# Mutating a nanobody against a bacterial PBP domain-containing protein

The target was a bacterial PBP domain-containing protein: MPISKRKLPIRLTVILASMVFHWAGVNSAFADDEQEGLVAIVAHLATPVNDLSINQLRQIFLAEQQFWNDKSRITILIRAPTAFERTLVLNQIYRMSEQQFRQYWIGKLFRAEVSGGPKIVFSSEMALELITAIPGSITFMPVSAVNDSVKLVSIDGKLPGDPEYPL

The starting nanobody, numbered sequentially along its chain, was: QVQLQESGGGLVQAGGSLRLSCAASGSIFSIYTMGWYRQAPGKLRELVAAINSSGSAKYADSVKGRFTISRDNAKNTVYLQMNSLKAEDTAVYYCNALVRRDNRLSSYWGQGTQVTVSS

The predicted pose of the binder on its target:
Amino acid sequence: MPISKRKLPIRLTVILASMVFHWAGVNSAFADDEQEGLVAIVAHLATPVNDLSINQLRQIFLAEQQFWNDKSRITILIRAPTAFERTLVLNQIYRMSEQQFRQYWIGKLFRAEVSGGPKIVFSSEMALELITAIPGSITFMPVSAVNDSVKLVSIDGKLPGDPEYPL
Amino acid sequence: QVQLQESGGGLVQAGGSLRLSCAASGSIFSIYTMGWYRQAPGKLRELVAAINSSGSAKYADSVKGRFTISRDNAKNTVYLQMNSLKAEDTAVYYCNALVRRDNRLSSYWGQGTQVTVSS
Repeated sequence: MPISKRKLPIRLTVILASMVFHWAGVNSAFADDEQEGLVAIVAHLATPVNDLSINQLRQIFLAEQQFWNDKSRITILIRAPTAFERTLVLNQIYRMSEQQFRQYWIGKLFRAEVSGGPKIVFSSEMALELITAIPGSITFMPVSAVNDSVKLVSIDGKLPGDPEYPL
Repeated sequence: QVQLQESGGGLVQAGGSLRLSCAASGSIFSIYTMGWYRQAPGKLRELVAAINSSGSAKYADSVKGRFTISRDNAKNTVYLQMNSLKAEDTAVYYCNALVRRDNRLSSYWGQGTQVTVSS
């Protein structure tokens, strides 16, 4: 019977694999995801709004208002599940569970009250890319992801970290 | 434009206390909010506490009643007093400043200070 234990050790293969993945991890920290944080409402710099009441913000995010006062179209970007900022906005602005939120948009589409659902973003980096590219767009994101390419929209004159700010 | 320098991290036994400091320099009159975030190995970064220019503070649920954020406007420094420390508080703690100019907001970060809570 041949002895199968004379195979070469795996040591050389492990060394090569570890070097490749070590270098790739160093450059990934530009727009970090978060478990919890302050959340801002942000818009494209040309979007014609700087402050919204909580009721106006809700009407916009529900697509009950679909145009800005200058008659440009409102484009809403919504973060995909499981980000904490999505959960916070659903709870505090929409006042809906995930199931209620899904049913709301299905209903709006079925009744033809909108031509499509909100644009879905899957990361803070994607949210920044789209919000800067689309005039008239509005979204939410962690304040830690905000930079000077977007503008802040206050809620009832309040900003993240202020007392009674809802997010 | 804003530079942040953290200090006060270290090794402490569970139930102990530490006080973190973050000194801001540069264009400090534009700072709107300062705060502390933390990141444990294998976890996402999370807000710990934030304080605005009027002294109003917000805390993560996991630290309420144990941590206190405060500021010294004369020194442009914010503090995080951490009491009743738990192993779960082990993380790198980062100072953050939110700078507002008109309707724009930018984040600035310190390099972080390690806090290690031994059981």

All structures and outcomes here were computed, and none was measured in an experiment.

## 1. Thr33→Leu + Asn103→Gln

The binder's Thr33, in CDR1, grazed target Pro160. Its Asn103, in CDR3, hydrogen-bonded to target Asn50 and, backbone to backbone, to Leu152. As long as both mutations were included, the binder was predicted to outbind the start by a wide margin, and it became the parent sequence.

In a shifted pose, Leu33 brushed target Leu38, Pro160 and Gly161. Gln103 kept the Leu152 bond but only rested against Asn50, while binder Leu105 gained a backbone bond to target Asp148. The benefit may have come from this reseating, though neither mutation can be credited alone.

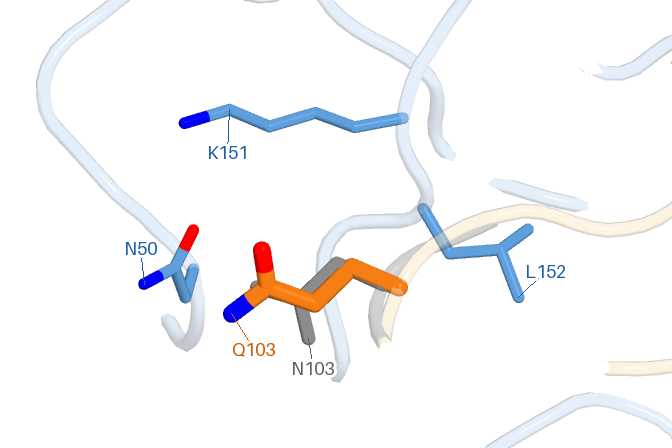
Asn103→Gln, with the old side chain in gray, the new one in orange, and target Asn50, Lys151 and Leu152 in blue. The close-ups each come from a single predicted structure, whose polar contacts are dashed; a bond that most other predictions lack is treated as absent in the text.

## 2. Leu33→Val + Ser107→Leu

The binder's Leu33 touched the target only lightly, while Ser107, in CDR3, lay against target Ser144 and hydrogen-bonded to its backbone. What happened to predicted binding with this pair was that it fell sharply.

The variant could not be placed reliably, leaving no contacts to interpret. Leucine is bulkier than serine and has no hydroxyl, which may have mattered beside Ser144.

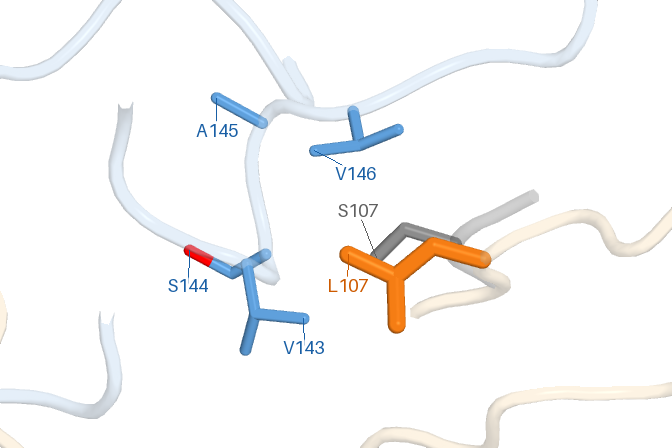
Ser107→Leu, overlaid on the parent pose, with target Val143, Ser144, Ala145 and Val146.

## 3. Leu33→Asp + Arg104→Lys

The binder's Leu33 sat near target Leu38 and Pro160. Its Arg104 lay against target Leu45 and Asp148, bonding to the latter's backbone. What these mutations produced was much weaker predicted binding.

No dependable pose emerged. Aspartate may have been unwelcome among nonpolar neighbours, or lysine may have failed to replace arginine's broad, hydrogen-bonding tip.

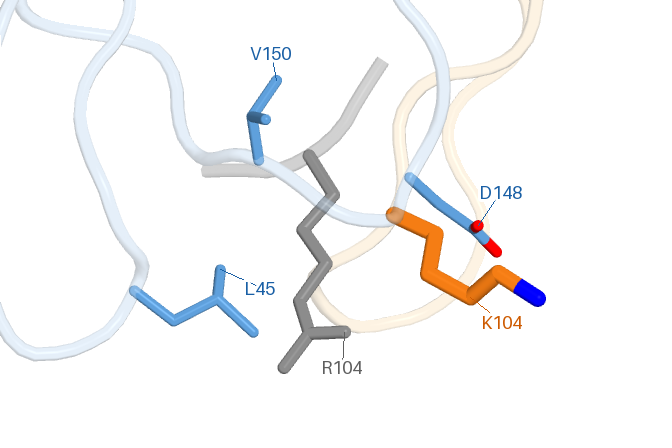
Arg104→Lys, overlaid on the parent pose, with target Leu45, Asp148 and Val150.

## 4. Gln103→Tyr + Ser107→Tyr

The binder's Gln103 met target Asn50 and Leu152, and its Ser107 held target Ser144. With both tyrosines included, the binder was expected to underperform the parent sequence badly.

Tyr103 made no lasting contact, while Tyr107 reached target Val143, Val146 and Leu152. The pose moved, breaking bonds from binder Tyr32 and Arg45 to target Pro160 and Gln35, respectively. Making room for a ring may have cost more than it gained.

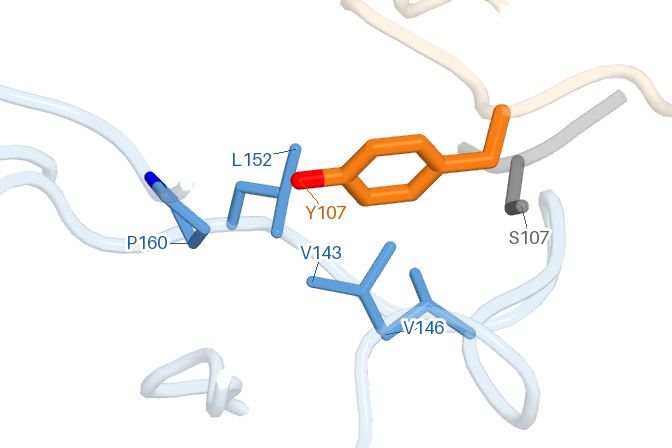
Ser107→Tyr in the variant's pose, with target Val143, Val146, Leu152 and Pro160.

## 5. Leu105→Ile + Ser107→Met

The binder's Leu105 leaned on target Leu152 and shared a backbone bond with Asp148, while its Ser107 bonded to target Ser144. Computed binding with these mutations went down steeply.

Ile105 kept both contacts and added target Val146. Met107 covered target Val143 and Ser144 without the hydrogen bond, and binder Leu98 lost touch with Val143. Despite gains elsewhere, methionine may have crowded a spot suited to a small polar residue.

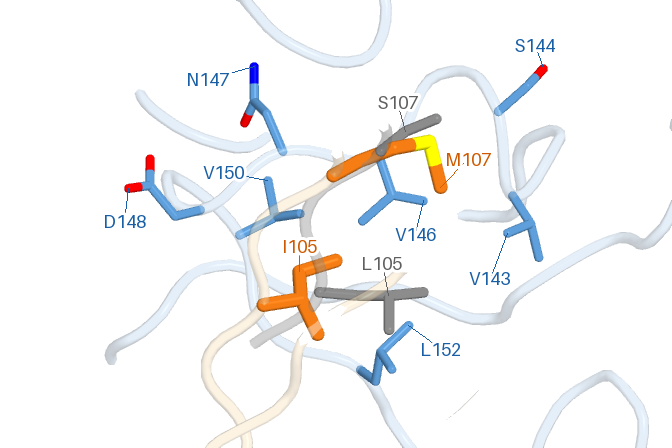
Leu105→Ile + Ser107→Met, with target Val143, Ser144, Val146, Asp148 and Leu152.

## 6. Ser56→Met + Leu98→Tyr

The binder's Ser56, in CDR2, skimmed target Pro163, and its Leu98, in CDR3, rested on target Val143. What the pair produced was essentially unaltered predicted binding, so the parent sequence stayed.

Met56 settled onto Pro163, and Tyr98 contacted target Val143 and Ser144. However, binder Ser107 let go of Ser144, and binder Tyr32 lost its bond to target Asp162. The gains and losses plausibly cancelled.

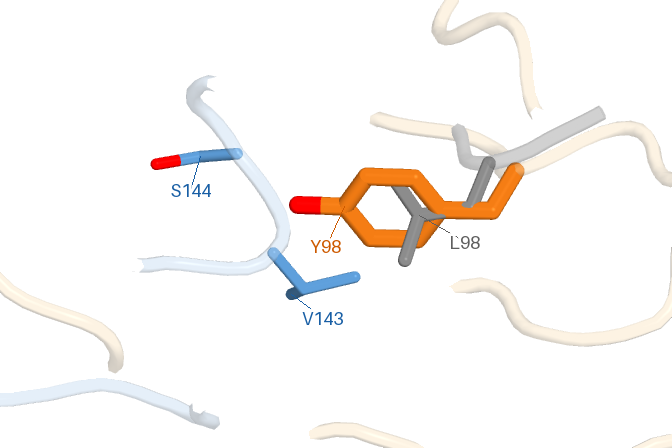
Leu98→Tyr, with target Val143 and Ser144.

## 7. Lys58→Ser + Gln103→Val

The binder's Lys58, in CDR2, touched target Gly161, and its Gln103 engaged target Asn50 and Leu152. With both mutations included, the binder was predicted to track the parent sequence closely, and neither was kept.

Neither new residue held a stable contact. The pose shifted, and binder Arg45 and Asn52 found hydrogen bonds to target Asp33 and Asp162, respectively, which may have compensated.

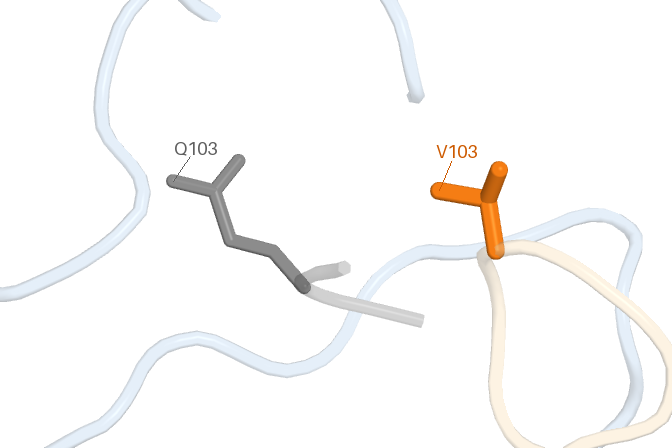
Gln103→Val in the variant's pose, with no target residue near enough to draw.

## 8. Tyr32→Phe + Gln103→Arg

The binder's Tyr32, in CDR1, hydrogen-bonded to target Asp162 and the Pro160 backbone, while its Gln103 met target Asn50 and Leu152. What happened to modelled binding was that it went down.

Phe32, lacking the hydroxyl, lost both bonds and merely grazed target Leu159 and Pro160. Arg103 kept glutamine's contacts and added a bond to the Asn50 backbone. The missing hydroxyl seemed the likelier cause, although binder Ser107 also lost its bond to target Ser144.

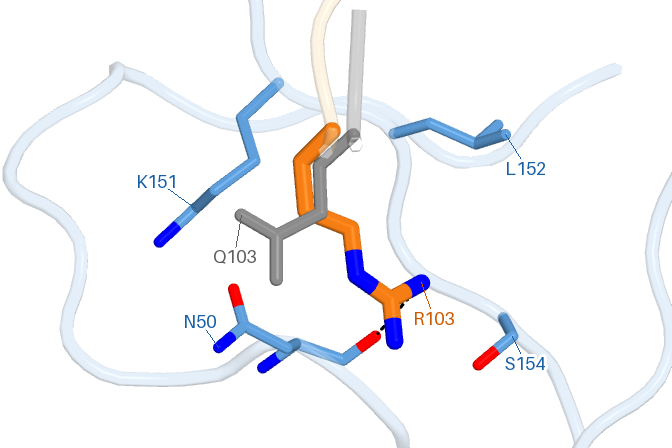
Gln103→Arg, with target Asn50, Lys151, Leu152 and Ser154.

## 9. Arg100→Tyr + Leu105→Glu

In the binder's CDR3, Arg100 lay against target Leu159, and Leu105 met target Leu152 and Asp148. What the two mutations produced was far weaker computed binding.

There was no trustworthy pose to explain it. One possibility is that glutamate's negative charge suited neither the greasy Leu152 nor the acidic Asp148.

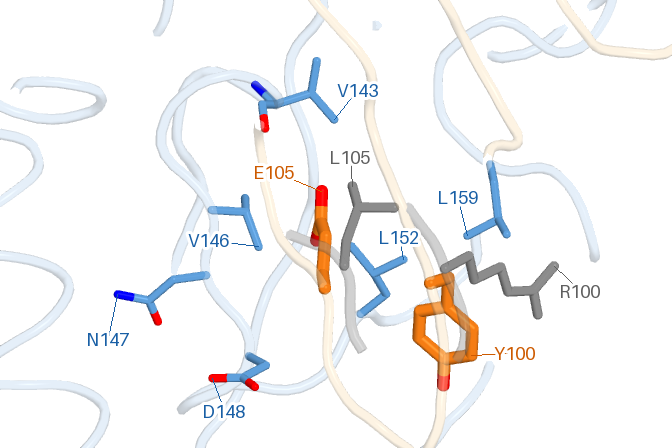
Arg100→Tyr + Leu105→Glu, overlaid on the parent pose, with target Val143, Val146, Asp148, Leu152 and Leu159.

## 10. Lys58→Ser + Ser107→Met

The binder's Lys58 contacted target Gly161, and its Ser107 bonded to target Ser144. As long as this pair was included, the binder was expected to fall far short of the parent sequence.

Its placement on the target was uncertain. Since Ser58 had been tolerated in trial 7 and Met107 had shared in the drop in trial 5, suspicion fell on methionine.

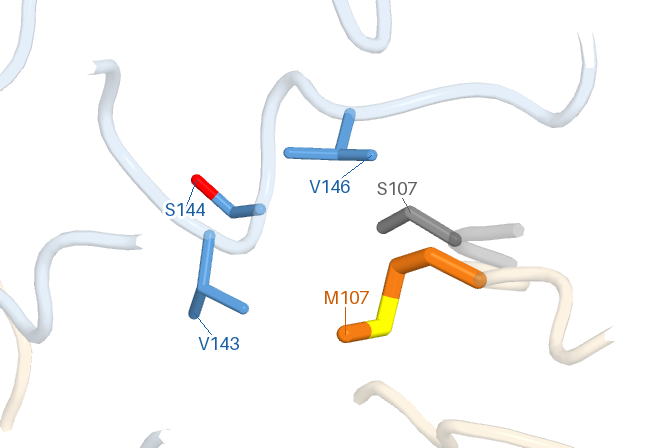
Ser107→Met, overlaid on the parent pose, with target Val143, Ser144 and Val146.

## 11. Leu98→Phe + Leu105→Val

The binder's Leu98 and Leu105 rested on target Val143 and Leu152, respectively. Predicted binding with these mutations stayed about where it was, and the parent sequence was retained.

Both new residues touched target Val146 and Leu152. Phe98 also kept Val143, and Val105 kept the backbone bond to target Asp148. This patch seemed to accept different hydrophobic shapes, with any benefit perhaps offset by binder Tyr32 losing its bond to target Pro160.

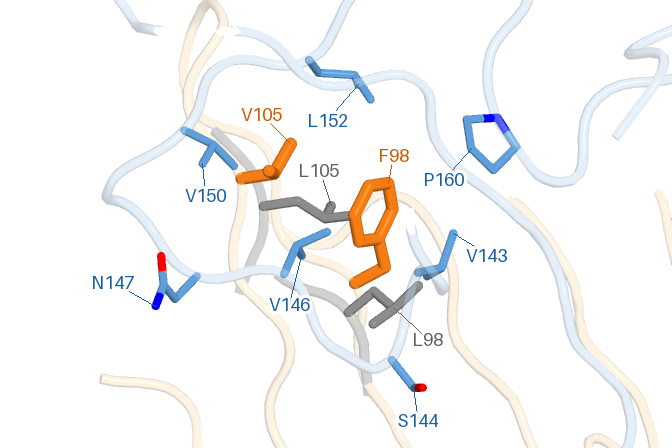
Leu98→Phe + Leu105→Val, with target Val143, Ser144, Val146 and Leu152.

## 12. Asn52→Asp + Arg104→Phe

The binder's Asn52, in CDR2, brushed target Gly161 and Asp162, while its Arg104 held target Leu45 and Asp148. What this pair produced was a large loss of modelled binding.

Asp52 sat against Gly161, where nearby Asp162 may have repelled it. Phe104 still touched Asp148 but gave up the backbone bond and Leu45. A new salt bridge from binder Arg101 to Asp148 was apparently too little to compensate.

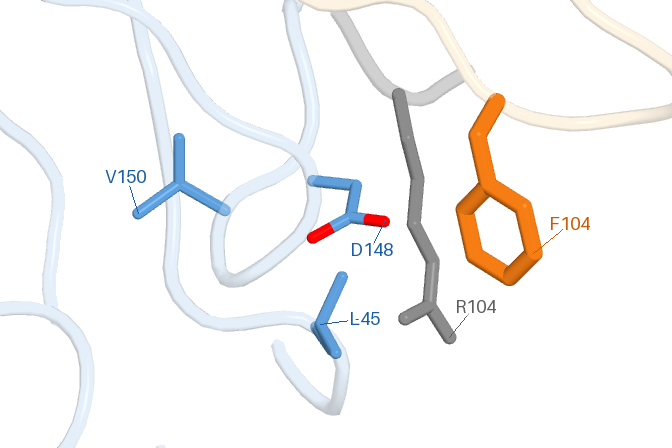
Arg104→Phe, with target Leu45, Asp148 and Val150.

## 13. Lys58→Leu + Ser107→Tyr

The binder's Lys58 lay on target Gly161, and its Ser107 on target Ser144. With both replaced, the binder was predicted to underperform the parent sequence severely.

Leu58 moved to target Pro163, and Tyr107 contacted target Val143, Val146 and Leu152 while bonding to the Pro160 backbone. The pose shifted, and binder Arg45 and Leu47 lost their backbone bonds to target Gln35 and Glu36. As in trial 4, the ring may have pried the framework loose.

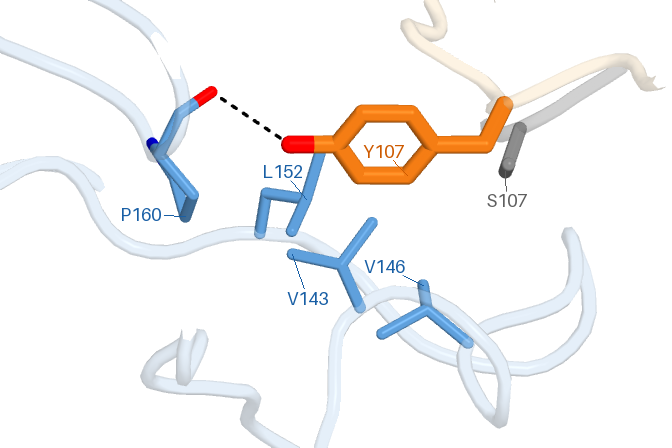
Ser107→Tyr in the variant's pose, beside target Val143, Val146, Leu152 and Pro160.

## 14. Tyr32→Val + Leu98→Val

The binder's Tyr32 bonded to target Pro160 and Asp162, and its Leu98 touched target Val143. What happened to computed binding with the two valines was that it plunged.

In a shifted pose, Val98 still reached Val143, but Val32 only skimmed Pro160. Together with trial 8, this suggested that tyrosine's hydroxyl and reach were useful.

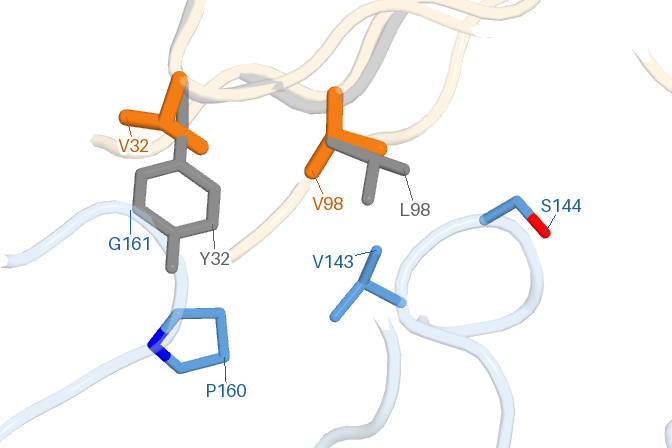
Tyr32→Val + Leu98→Val in the variant's pose, with target Val143, Ser144, Pro160 and Gly161.

## 15. Ser54→Gly + Lys58→Arg

In the binder's CDR2, Ser54 had no consistent contact, and Lys58 touched target Gly161. What these mutations produced was tighter predicted binding, and both were kept.

Gly54 also lacked a stable contact, while Arg58 lay against target Leu38. Binder Asn52, Ser56 and Asn96 engaged target Asp162, Pro163 and Ser144, respectively, while binder Tyr32 lost its bond to target Pro160 and binder Arg100 and Gln103 lost packing contacts. Arginine's reach or glycine's flexibility may have helped CDR2 settle, but the contacts did not show which.

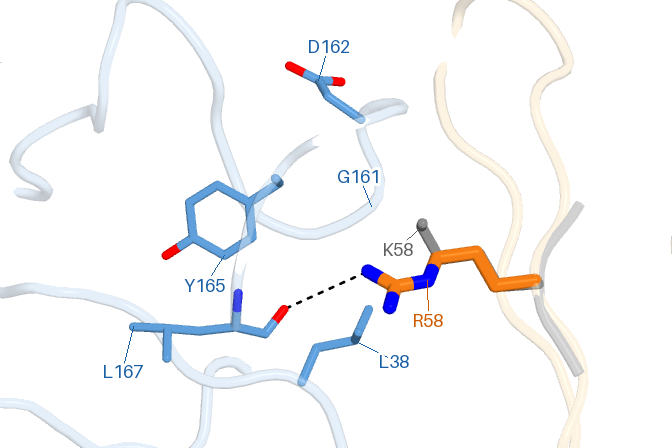
Lys58→Arg, with target Leu38, Gly161, Asp162, Tyr165 and Leu167.

## What this target wants from a binder

The best design carried Thr33→Leu + Ser54→Gly + Lys58→Arg + Asn103→Gln and was predicted to bind far better than the start, with a confidently modelled interface.

Its sequence was: QVQLQESGGGLVQAGGSLRLSCAASGSIFSIYLMGWYRQAPGKLRELVAAINSGGSARYADSVKGRFTISRDNAKNTVYLQMNSLKAEDTAVYYCNALVRRDQRLSSYWGQGTQVTVSS

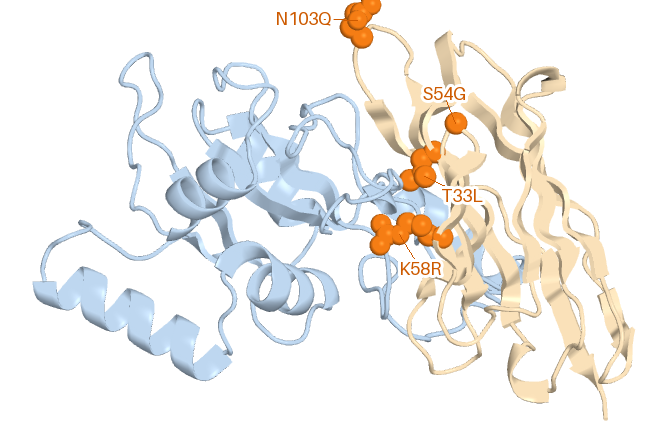
The final complex, with the target in pale blue, the binder in pale orange and the side chains that differ from the start as orange spheres.

The predictions favored a CDR3 fitted closely along target Val143 to Asp148 and Leu152. That meant hydrophobic or aromatic bulk at binder position 98, an aliphatic residue at 105, arginine at 104 reaching target Leu45 and Asp148, and a small, hydrogen-bonding serine at 107.

On the target's Leu159 to Pro163 loop, they favored binder Tyr32 and a neutral Asn52, both bonding to Asp162. Nearby, binder Leu33 and Arg58 each belonged to a successful pair, while position 103 tolerated valine as well as glutamine. The binder's framework contributed too, with Arg45 and Leu47 pairing with the backbone of target Gln35 and Glu36, and Trp109 resting on target Ser144.

Because mutations always came in pairs, the warnings are inferences. The predictions disfavored removing the hydroxyl of binder Tyr32, replacing Arg104, and placing acids at 33, 52 or 105. Most consistently, they disfavored bulk at 107, even when the larger side chain touched more of the target.